Designing a minibinder against an Asn/Gln amidotransferase domain-containing protein

The target is an Asn/Gln amidotransferase domain-containing protein from Pentapetalae, possibly just one domain of it.

Target sequence: MILNLNPQELAELIASIKGGTISGKIGKEILFELIAKGGTVKGLIEEKNLVQIVDPAEIEKMVDKVLTENPKQLEQFRAGKTKIQGFFAGQVMKISKGKANPGLLNKILQQKLNATS

Starting binder: QFKTYEELRDFVIKLLKEPNLPSKDFKAFMDFARESFEYLRKLTGDDKIELNEDEIEVVRDAFLFYIKKELKESGREDEYYYVRDKLLQ

Modelled complex:
């Protein structure tokens, strides 16, 4: 019922999509549940474990793991095959089960790959 | 169809001029939407809100749910389908 939804929660839902916390598809599912059962956007996101990983430290740990586990591909990148960055991004998405924020992931990957030691 | 509150408002105003549609339900939703956009400006810090396609679909679905509920409770569900068809054009 729309009466279970207040203006603040609709705004919270839209902000969650804009900020990348959830996908648009998930946003429509949450809207339906808010209307049907009430509750809060934050509560439903947490209950359903729908939060994208947006913490740079968590993504960096996953990137470090992927770089350590794929030394042949890292050698290819160091040799100038820069399109290999896509392979690393794919591996992080795999271990994050699709939850890593793609824009932040690619930014951290670029930073890590350019800051060789 | 509508990326801003003003575009949504203008669309709803056009619907209100249809002779047999319930103006009370549209006005109630517009009050709801106005509050939502005001709160959204506070949450984001942006003084102008533009919705992307996914966000538009959320607002559209909220509007359709609101209007469907109001029209069903007043025995006017056929009018809901007319509004839905106009919104999806």
């Amino acid at each position: 019922m729309i009466l279970n939804l207040n203006p603040q929660e609709l705004a919270e839902l839209i902000a969650s999509i804009k900020g990348g916390t959830i996908s648009g598809k998930i946003g429509k599912e949450i809207l339906f549940e808010l209307i049907a059962k009430g509750g809060t956007v934050k509560g439903l996101i947490e209950e359903k474990n729908l939060v994208q990983i947006v913490d740079p430290a968590e993504i960096e740990k996953m990137v470090d793991k992927v770089l350590t586990e794929n030394p042949k591909q890292l050698e290819q990148f160091r040799a100038g095959k820069t399109k290999i960055q896509g392979f690393f991004a794919g591996q992080v998405m795999k271990i994050s089960k699709g939850k890593a924020n793609p824009g932040l992931l690619n930014k951290i990957l670029q930073q890590k790959l350019n800051a060789t030691s | 169809q509508f990326k801003t509150y003003e575009e949504l408002r203008d669309f709803v105003i056009k619907l209100l001029k249809e002779p047999n549609l319930p103006s009370k339900d549209f006005k109630a939703f517009m009050d709801f939407a106005r509050e939502s956009f005001e709160y959204l400006r506070k949450l984001t810090g942006d003084d102008k809100i533009e919705l992307n396609e996914d966000e538009i679909e959320v607002v559209r679905d909220a509007f359709l749910f609101y209007i469907k509920k109001e029209l069903k409770e007043s025995g006017r569900e056929d009018e809901y389908y007319y509004v839905r068809d106009k919104l999806l054009q």

All structures and binding effects here come from computation, not measurement.

Round 1 makes F32Y and Y39R in the binder's second helix. F32 rests on target L5, N6, P7 and L10, and Y39 on target Q8, A11 and E12. With these swaps, predicted affinity holds about steady. Y32 hydrogen-bonds to the target's L5 backbone and R39 to its Q8, but binder S36 loses its bond to the target's P7 backbone, so gains and losses may cancel. Neither swap is kept.

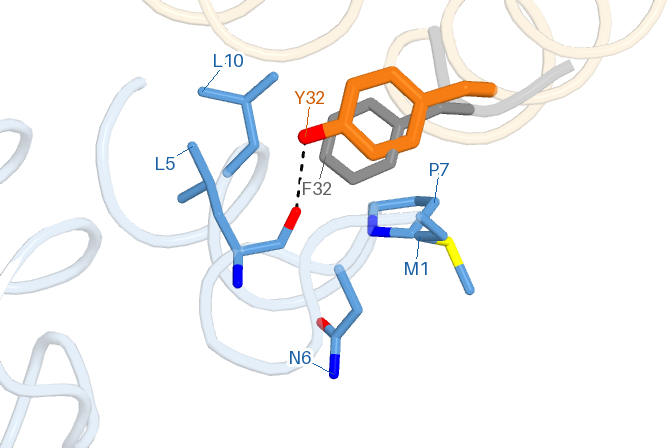
F32Y beside target L5, N6, P7 and L10, with the old side chain gray, the new one orange and target residues blue. Only one of the repeated predictions is pictured each time, with dashes for its possible hydrogen bonds; the text goes by what most predictions agree on, which may be fewer bonds.

Round 2 tries E50I in a loop, plus V58I and F65Y in the third helix. E50's backbone bonds to target K18, V58 touches target L13 and K28, and F65 meets target I35. The computed call on binding is neutral, and the starting sequence remains the working design. The backbone bond survives, as it needs no particular side chain. I58 reaches target I17, G27, K28 and L31, and Y65 adds target L3, though binder A62 loses target L31.

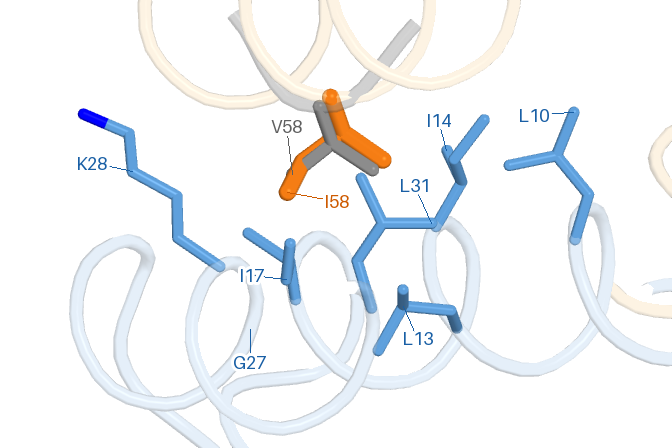
V58I among target L13, I17, G27, K28 and L31.

Round 3 brings D54P and E55D to the third helix. D54 sits against target G24, while E55 lies along target I14, I17 and K18, forming a salt bridge and a backbone hydrogen bond with that lysine. This variant is predicted to bind far worse and is dropped. The shorter D55 keeps the salt bridge but loses I17 and the hydrogen bond, and P54 only grazes the target. Reduced reach or proline's rigidity could be responsible.

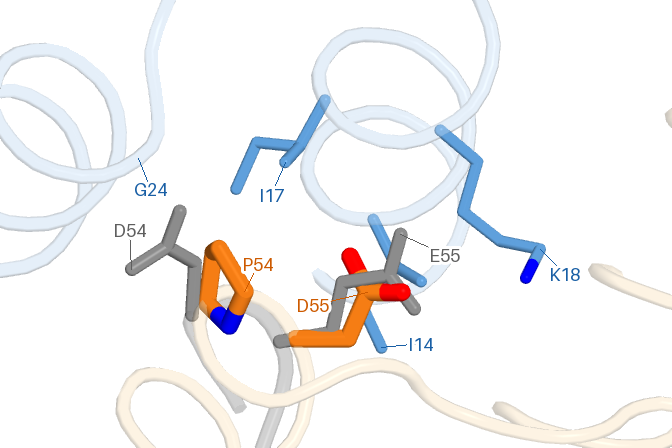
E55D and D54P near target I14, I17, K18 and G24.

Round 4 combines L40M, in the second helix, with F65Y. L40 covers target A11, I14 and A15, and F65 touches target I35. Against the working design, the computed outcome is positive for binding, and both swaps carry forward. M40 keeps A11 and I14, Y65 adds target L3 and L5, and binder V58 and V59 now meet target I14. Broader hydrophobic packing is a plausible reason, but neither swap is tested alone.

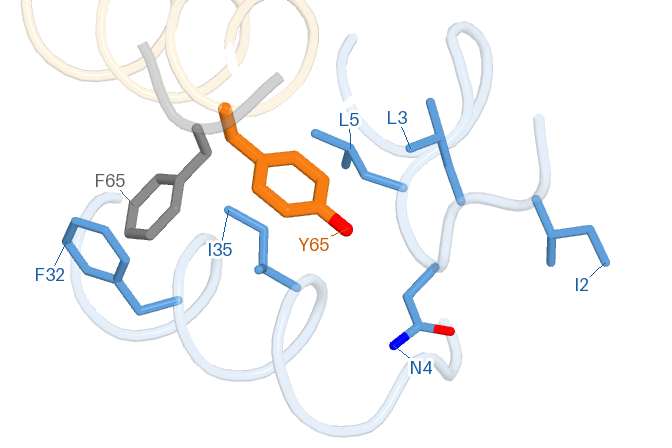
F65Y beside target L3, N4, L5 and I35.

Round 5 tests F32W, Y39F and, in the third helix, E70I. F32 contacts target L5 through P7, Y39 target P7 and Q8, and E70 target M1. With these swaps, the complex is expected to be less stable, so they are discarded. W32 gains target L3, L10 and a bond to the L5 backbone, and F39 keeps its partners. However, I70 leaves M1 and binder Y65 loses L5, perhaps because tryptophan crowds that corner.

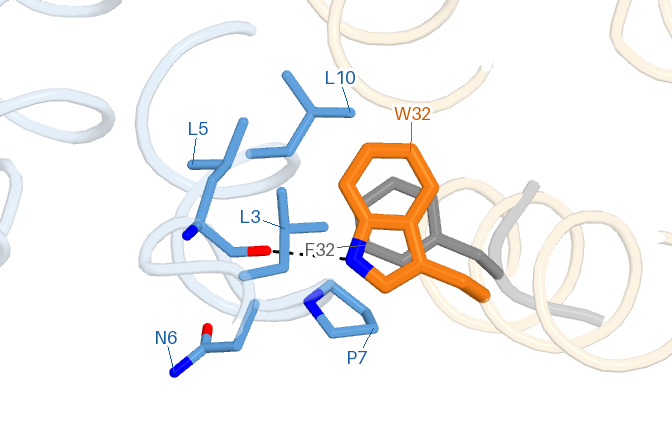
F32W against target L3, L5, P7 and L10.

Round 6 introduces T44V in the second helix and L51Y in the loop. T44 only brushes target A15 and K18, and L51 likewise I14 and K18. Predicted affinity falls, and the working design stands. Both new residues sit more firmly on those partners, but binder L43, Y65 and E70 lose target A15, L5 and M1, respectively. Extra packing here may shift the binder away from other contacts.

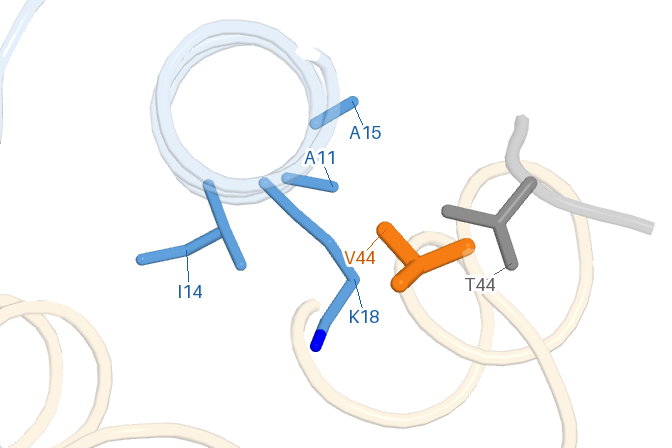
T44V near target A15 and K18.

Round 7 pairs E35S in the second helix with E57Q in the third. E35 touches target P7, and E57 forms a salt bridge with target K28. The predicted effect on binding is neutral, and neither is adopted. S35 still reaches P7, while the uncharged Q57 hardly meets K28, which suggests this salt bridge contributes little.

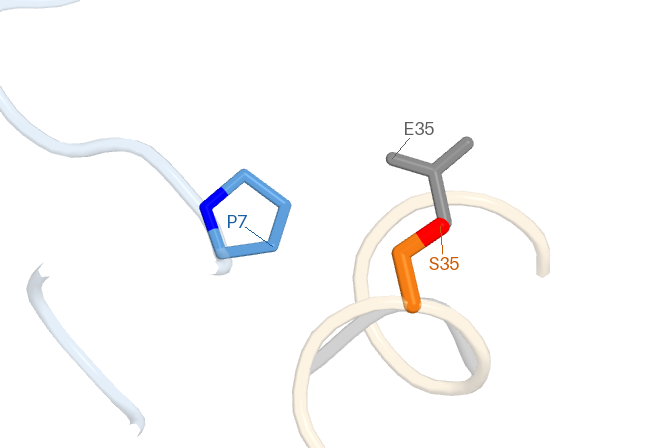
E35S next to target P7.

Round 8 tries L51Y with D54S. L51 skims target I14 and K18, and D54 rests on target G24. The modelled interface binds far worse, so both are set aside. Y51 again packs more closely while binder L43 and Y65 lose contacts, and S54 nearly lets go of G24. The drop exceeds round 6's, hinting that D54 matters, although the accompanying swaps differ.

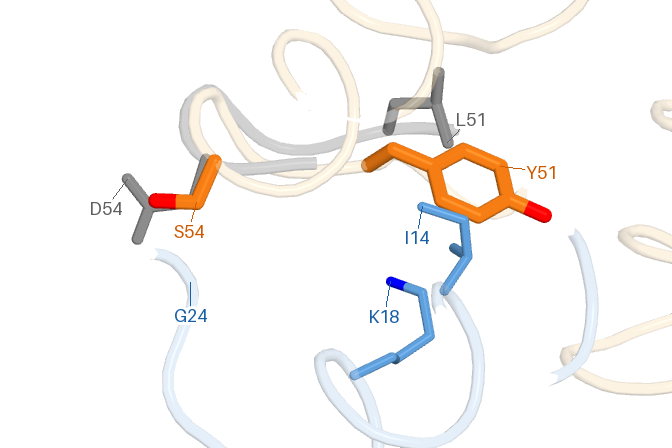
L51Y and D54S near target I14, K18 and G24.

Round 9 makes Y39L and L43W in the second helix and R60H in the third. Y39 touches target P7 and Q8, L43 covers target A11, E12 and A15, and R60 sits near the similarly charged target K28. The computed result is negative for binding, and nothing is kept. L39 and W43 retain the same partners and H60 eases the charge repulsion. Apart from binder Y65 losing target L5, the contacts offer little explanation.

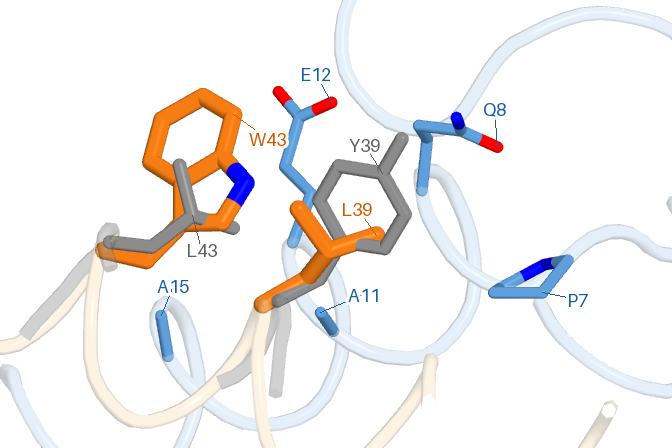
L43W and Y39L along target P7, Q8, A11, E12 and A15.

Round 10 joins F32W with A62N in the third helix. F32 lies on target L5 through P7, and A62 against target L10 and L31. Given these swaps, the complex is predicted to be much less stable, and the working design stays. W32 again bonds to the L5 backbone, but N62 loses L10. Putting a polar amide between leucines is probably costly, though tryptophan may share the blame.

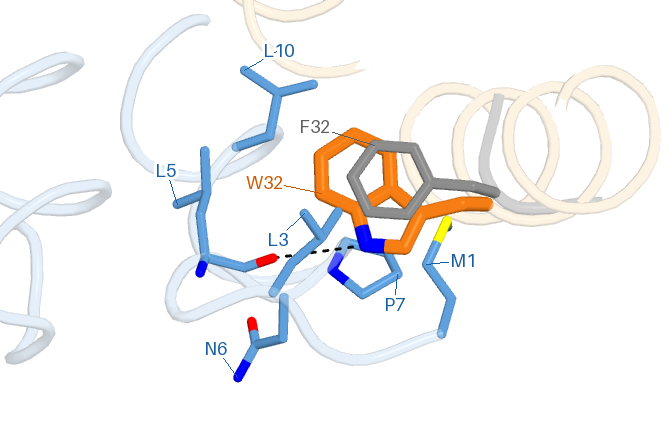
F32W beside target L5, N6, P7 and L10.

Round 11 applies I49P in the loop, with I56M and V58I in the third helix. I49 grazes target K18, I56 has no steady target partner, and V58 contacts target L13, I14, K28 and L31. Predicted affinity rises, and all three enter the working design. I58 trades L13 for target G27, binder S36 regains its bond to the target's P7 backbone, and P49 and M56 make no lasting contact. Isoleucine may fit better, but it was part of a neutral set in round 2, so loop stiffening by proline or an indirect effect of methionine could also matter.

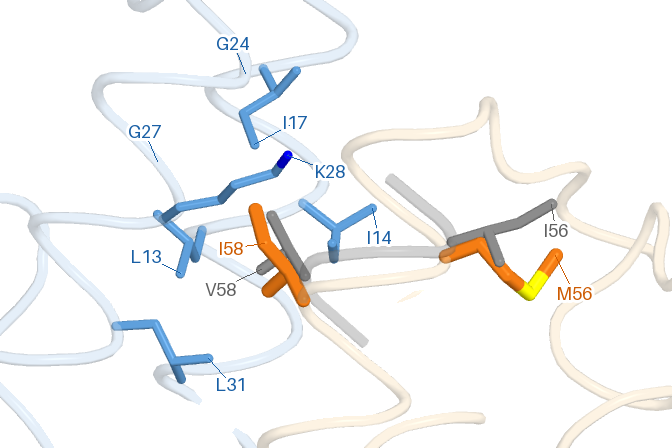
V58I and I56M, with target L13, I14, G27, K28 and L31.

Round 12 tests Y39A, E50P and L51F. Y39 rests on target P7 and Q8, E50's backbone bonds to target K18, and L51 brushes target I14 and K18. The computed verdict on binding is strongly unfavorable, and the set is dropped. The loop's contacts persist, but A39 loses P7, binder M40 loses I14, and binder S36 and Y65 lose hydrogen bonds. Removing the ring or reshaping the loop may unsettle the whole fit.

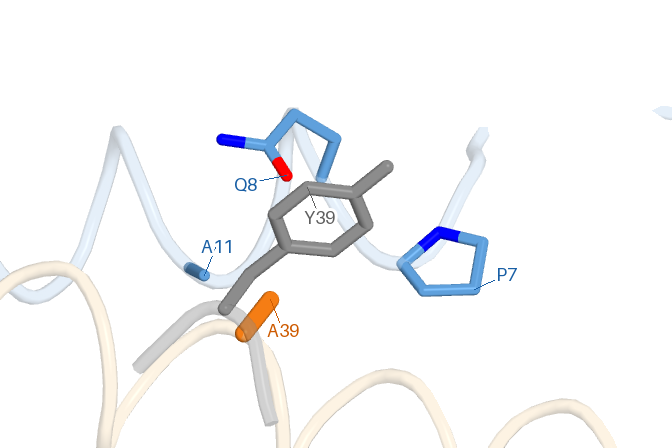
Y39A near target P7, Q8 and A11.

Round 13 puts S36I and L43Y in the second helix. S36 bonds to the target's P7 backbone, and L43 covers target A11, E12 and A15. This variant is expected to bind far worse and is not retained. I36 adds target L10 and A11 but has no hydroxyl for the bond, Y43 loses A15, and binder F32 slips off target L5 and N6. The added bulk probably repositions the helix.

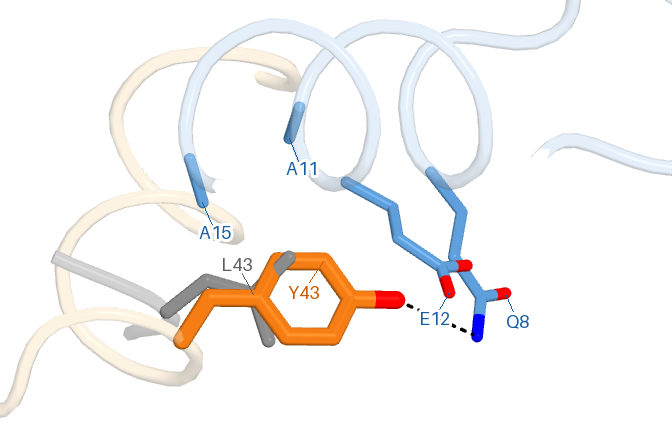
L43Y over target A11, E12 and A15.

Round 14 makes I58K and V59S in the third helix. I58 nestles among target I14, G27, K28 and L31, and V59 also touches I14. Compared with the working design, the prediction is sharply negative for binding, so neither stays. No reliable bound arrangement emerges. Likely, charged and polar groups suit this greasy patch poorly, especially with K28 repelling a new lysine.

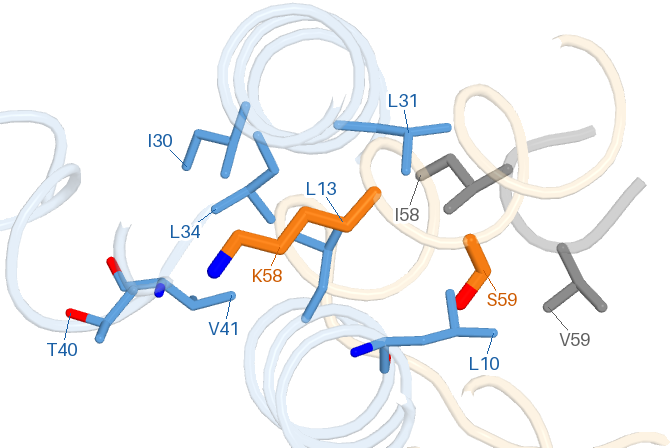
I58K and V59S overlaid on the earlier design's pose, near target L10, L13 and L31.

Round 15 combines Y39V, M40F and, in the third helix, Y66W. Y39 contacts target P7 and Q8, and M40 target A11 and I14. Y66 lies on target L3 and L5 and bonds to the L5 backbone. The modelled complex becomes much less stable, and the swaps are discarded. V39 trades P7 for A11, F40 spreads onto target A15 and K18, and W66 keeps the bond, but both it and binder Y65 lose L3. The larger rings may disturb packing at the target's N-terminus.

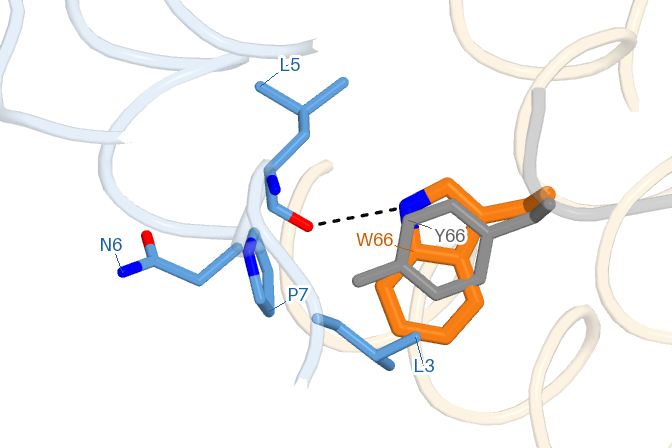
Y66W beside target L3, L5, N6 and P7.

Round 16 tries Y65F and E73P in the third helix. Y65 touches target L3, L5 and I35 and bonds to the target's N4 backbone, while E73 meets target M1. Predicted affinity falls steeply, and the working design is unchanged. F65 loses L5 and the bond, P73 leaves M1, and binder Y66 loses its backbone bond too. Both the missing hydroxyl and a helix-breaking proline are plausible causes.

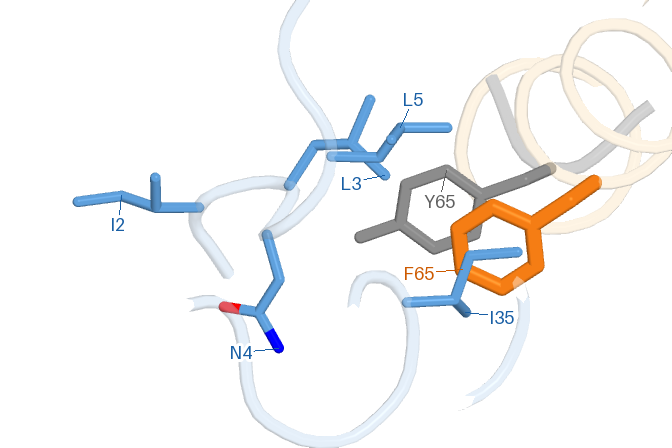
Y65F among target L3, N4, L5 and I35.

Round 17 brings D54E, E55D and I58R. D54 and E55 form salt bridges with target K28 and K18, respectively, and I58 packs between target I14 and L31. The computed call on binding is strongly unfavorable, and none is kept. The model finds no trustworthy placement for the binder. As in round 14, a positive charge at binder position 58 is the likely problem, though the altered acid lengths may contribute.

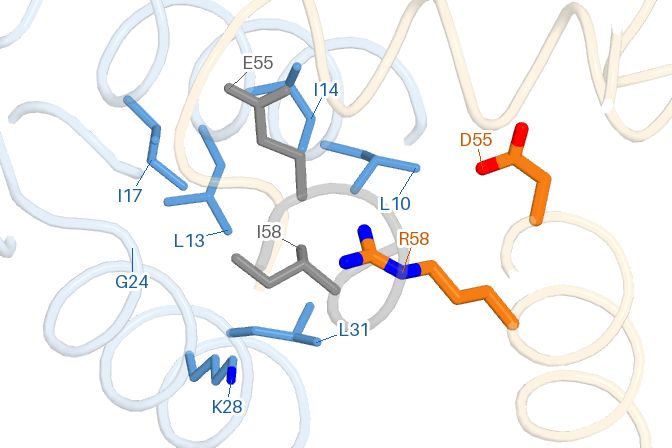
I58R and E55D superimposed on the earlier design's pose, near target I14, K18, K28 and L31.

The best design overall comes from round 11 and carries L40M, I49P, I56M, V58I and F65Y. It is predicted to bind far better than the start, with a confidently modelled interface.

Final binder: QFKTYEELRDFVIKLLKEPNLPSKDFKAFMDFARESFEYMRKLTGDDKPELNEDEMEIVRDAFLYYIKKELKESGREDEYYYVRDKLLQ

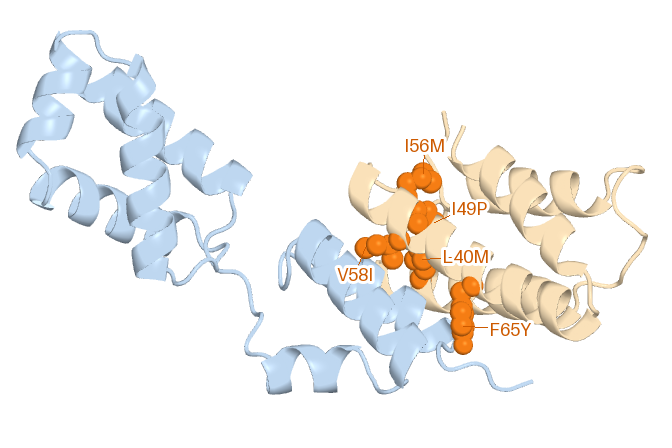
The final complex, with the target pale blue, the binder pale orange and side chains that differ from the start as orange spheres.

Since every round changes several residues, individual preferences remain inferences. The predictions favor a hydrophobic center, with binder M40, I58 and V59 around target I14, leucine at binder position 43 over target A11 and A15, and a small A62 against target L10. At the target's N-terminus they favor binder F32 for packing, and Y65 and Y66 for both packing and backbone hydrogen bonds. Near target P7, they favor a small hydrogen-bonding S36 and a large side chain such as Y39.

At the edge, the predictions favor binder D54 and E55 facing target K28 and K18, while positions 35 and 57 look tolerant. They argue against positive charge at binder position 58, polar residues at 59 or 62, prolines at 54 or 73, and bigger aromatic rings at 32, 40, 43, 51 or 66, even where those add contacts.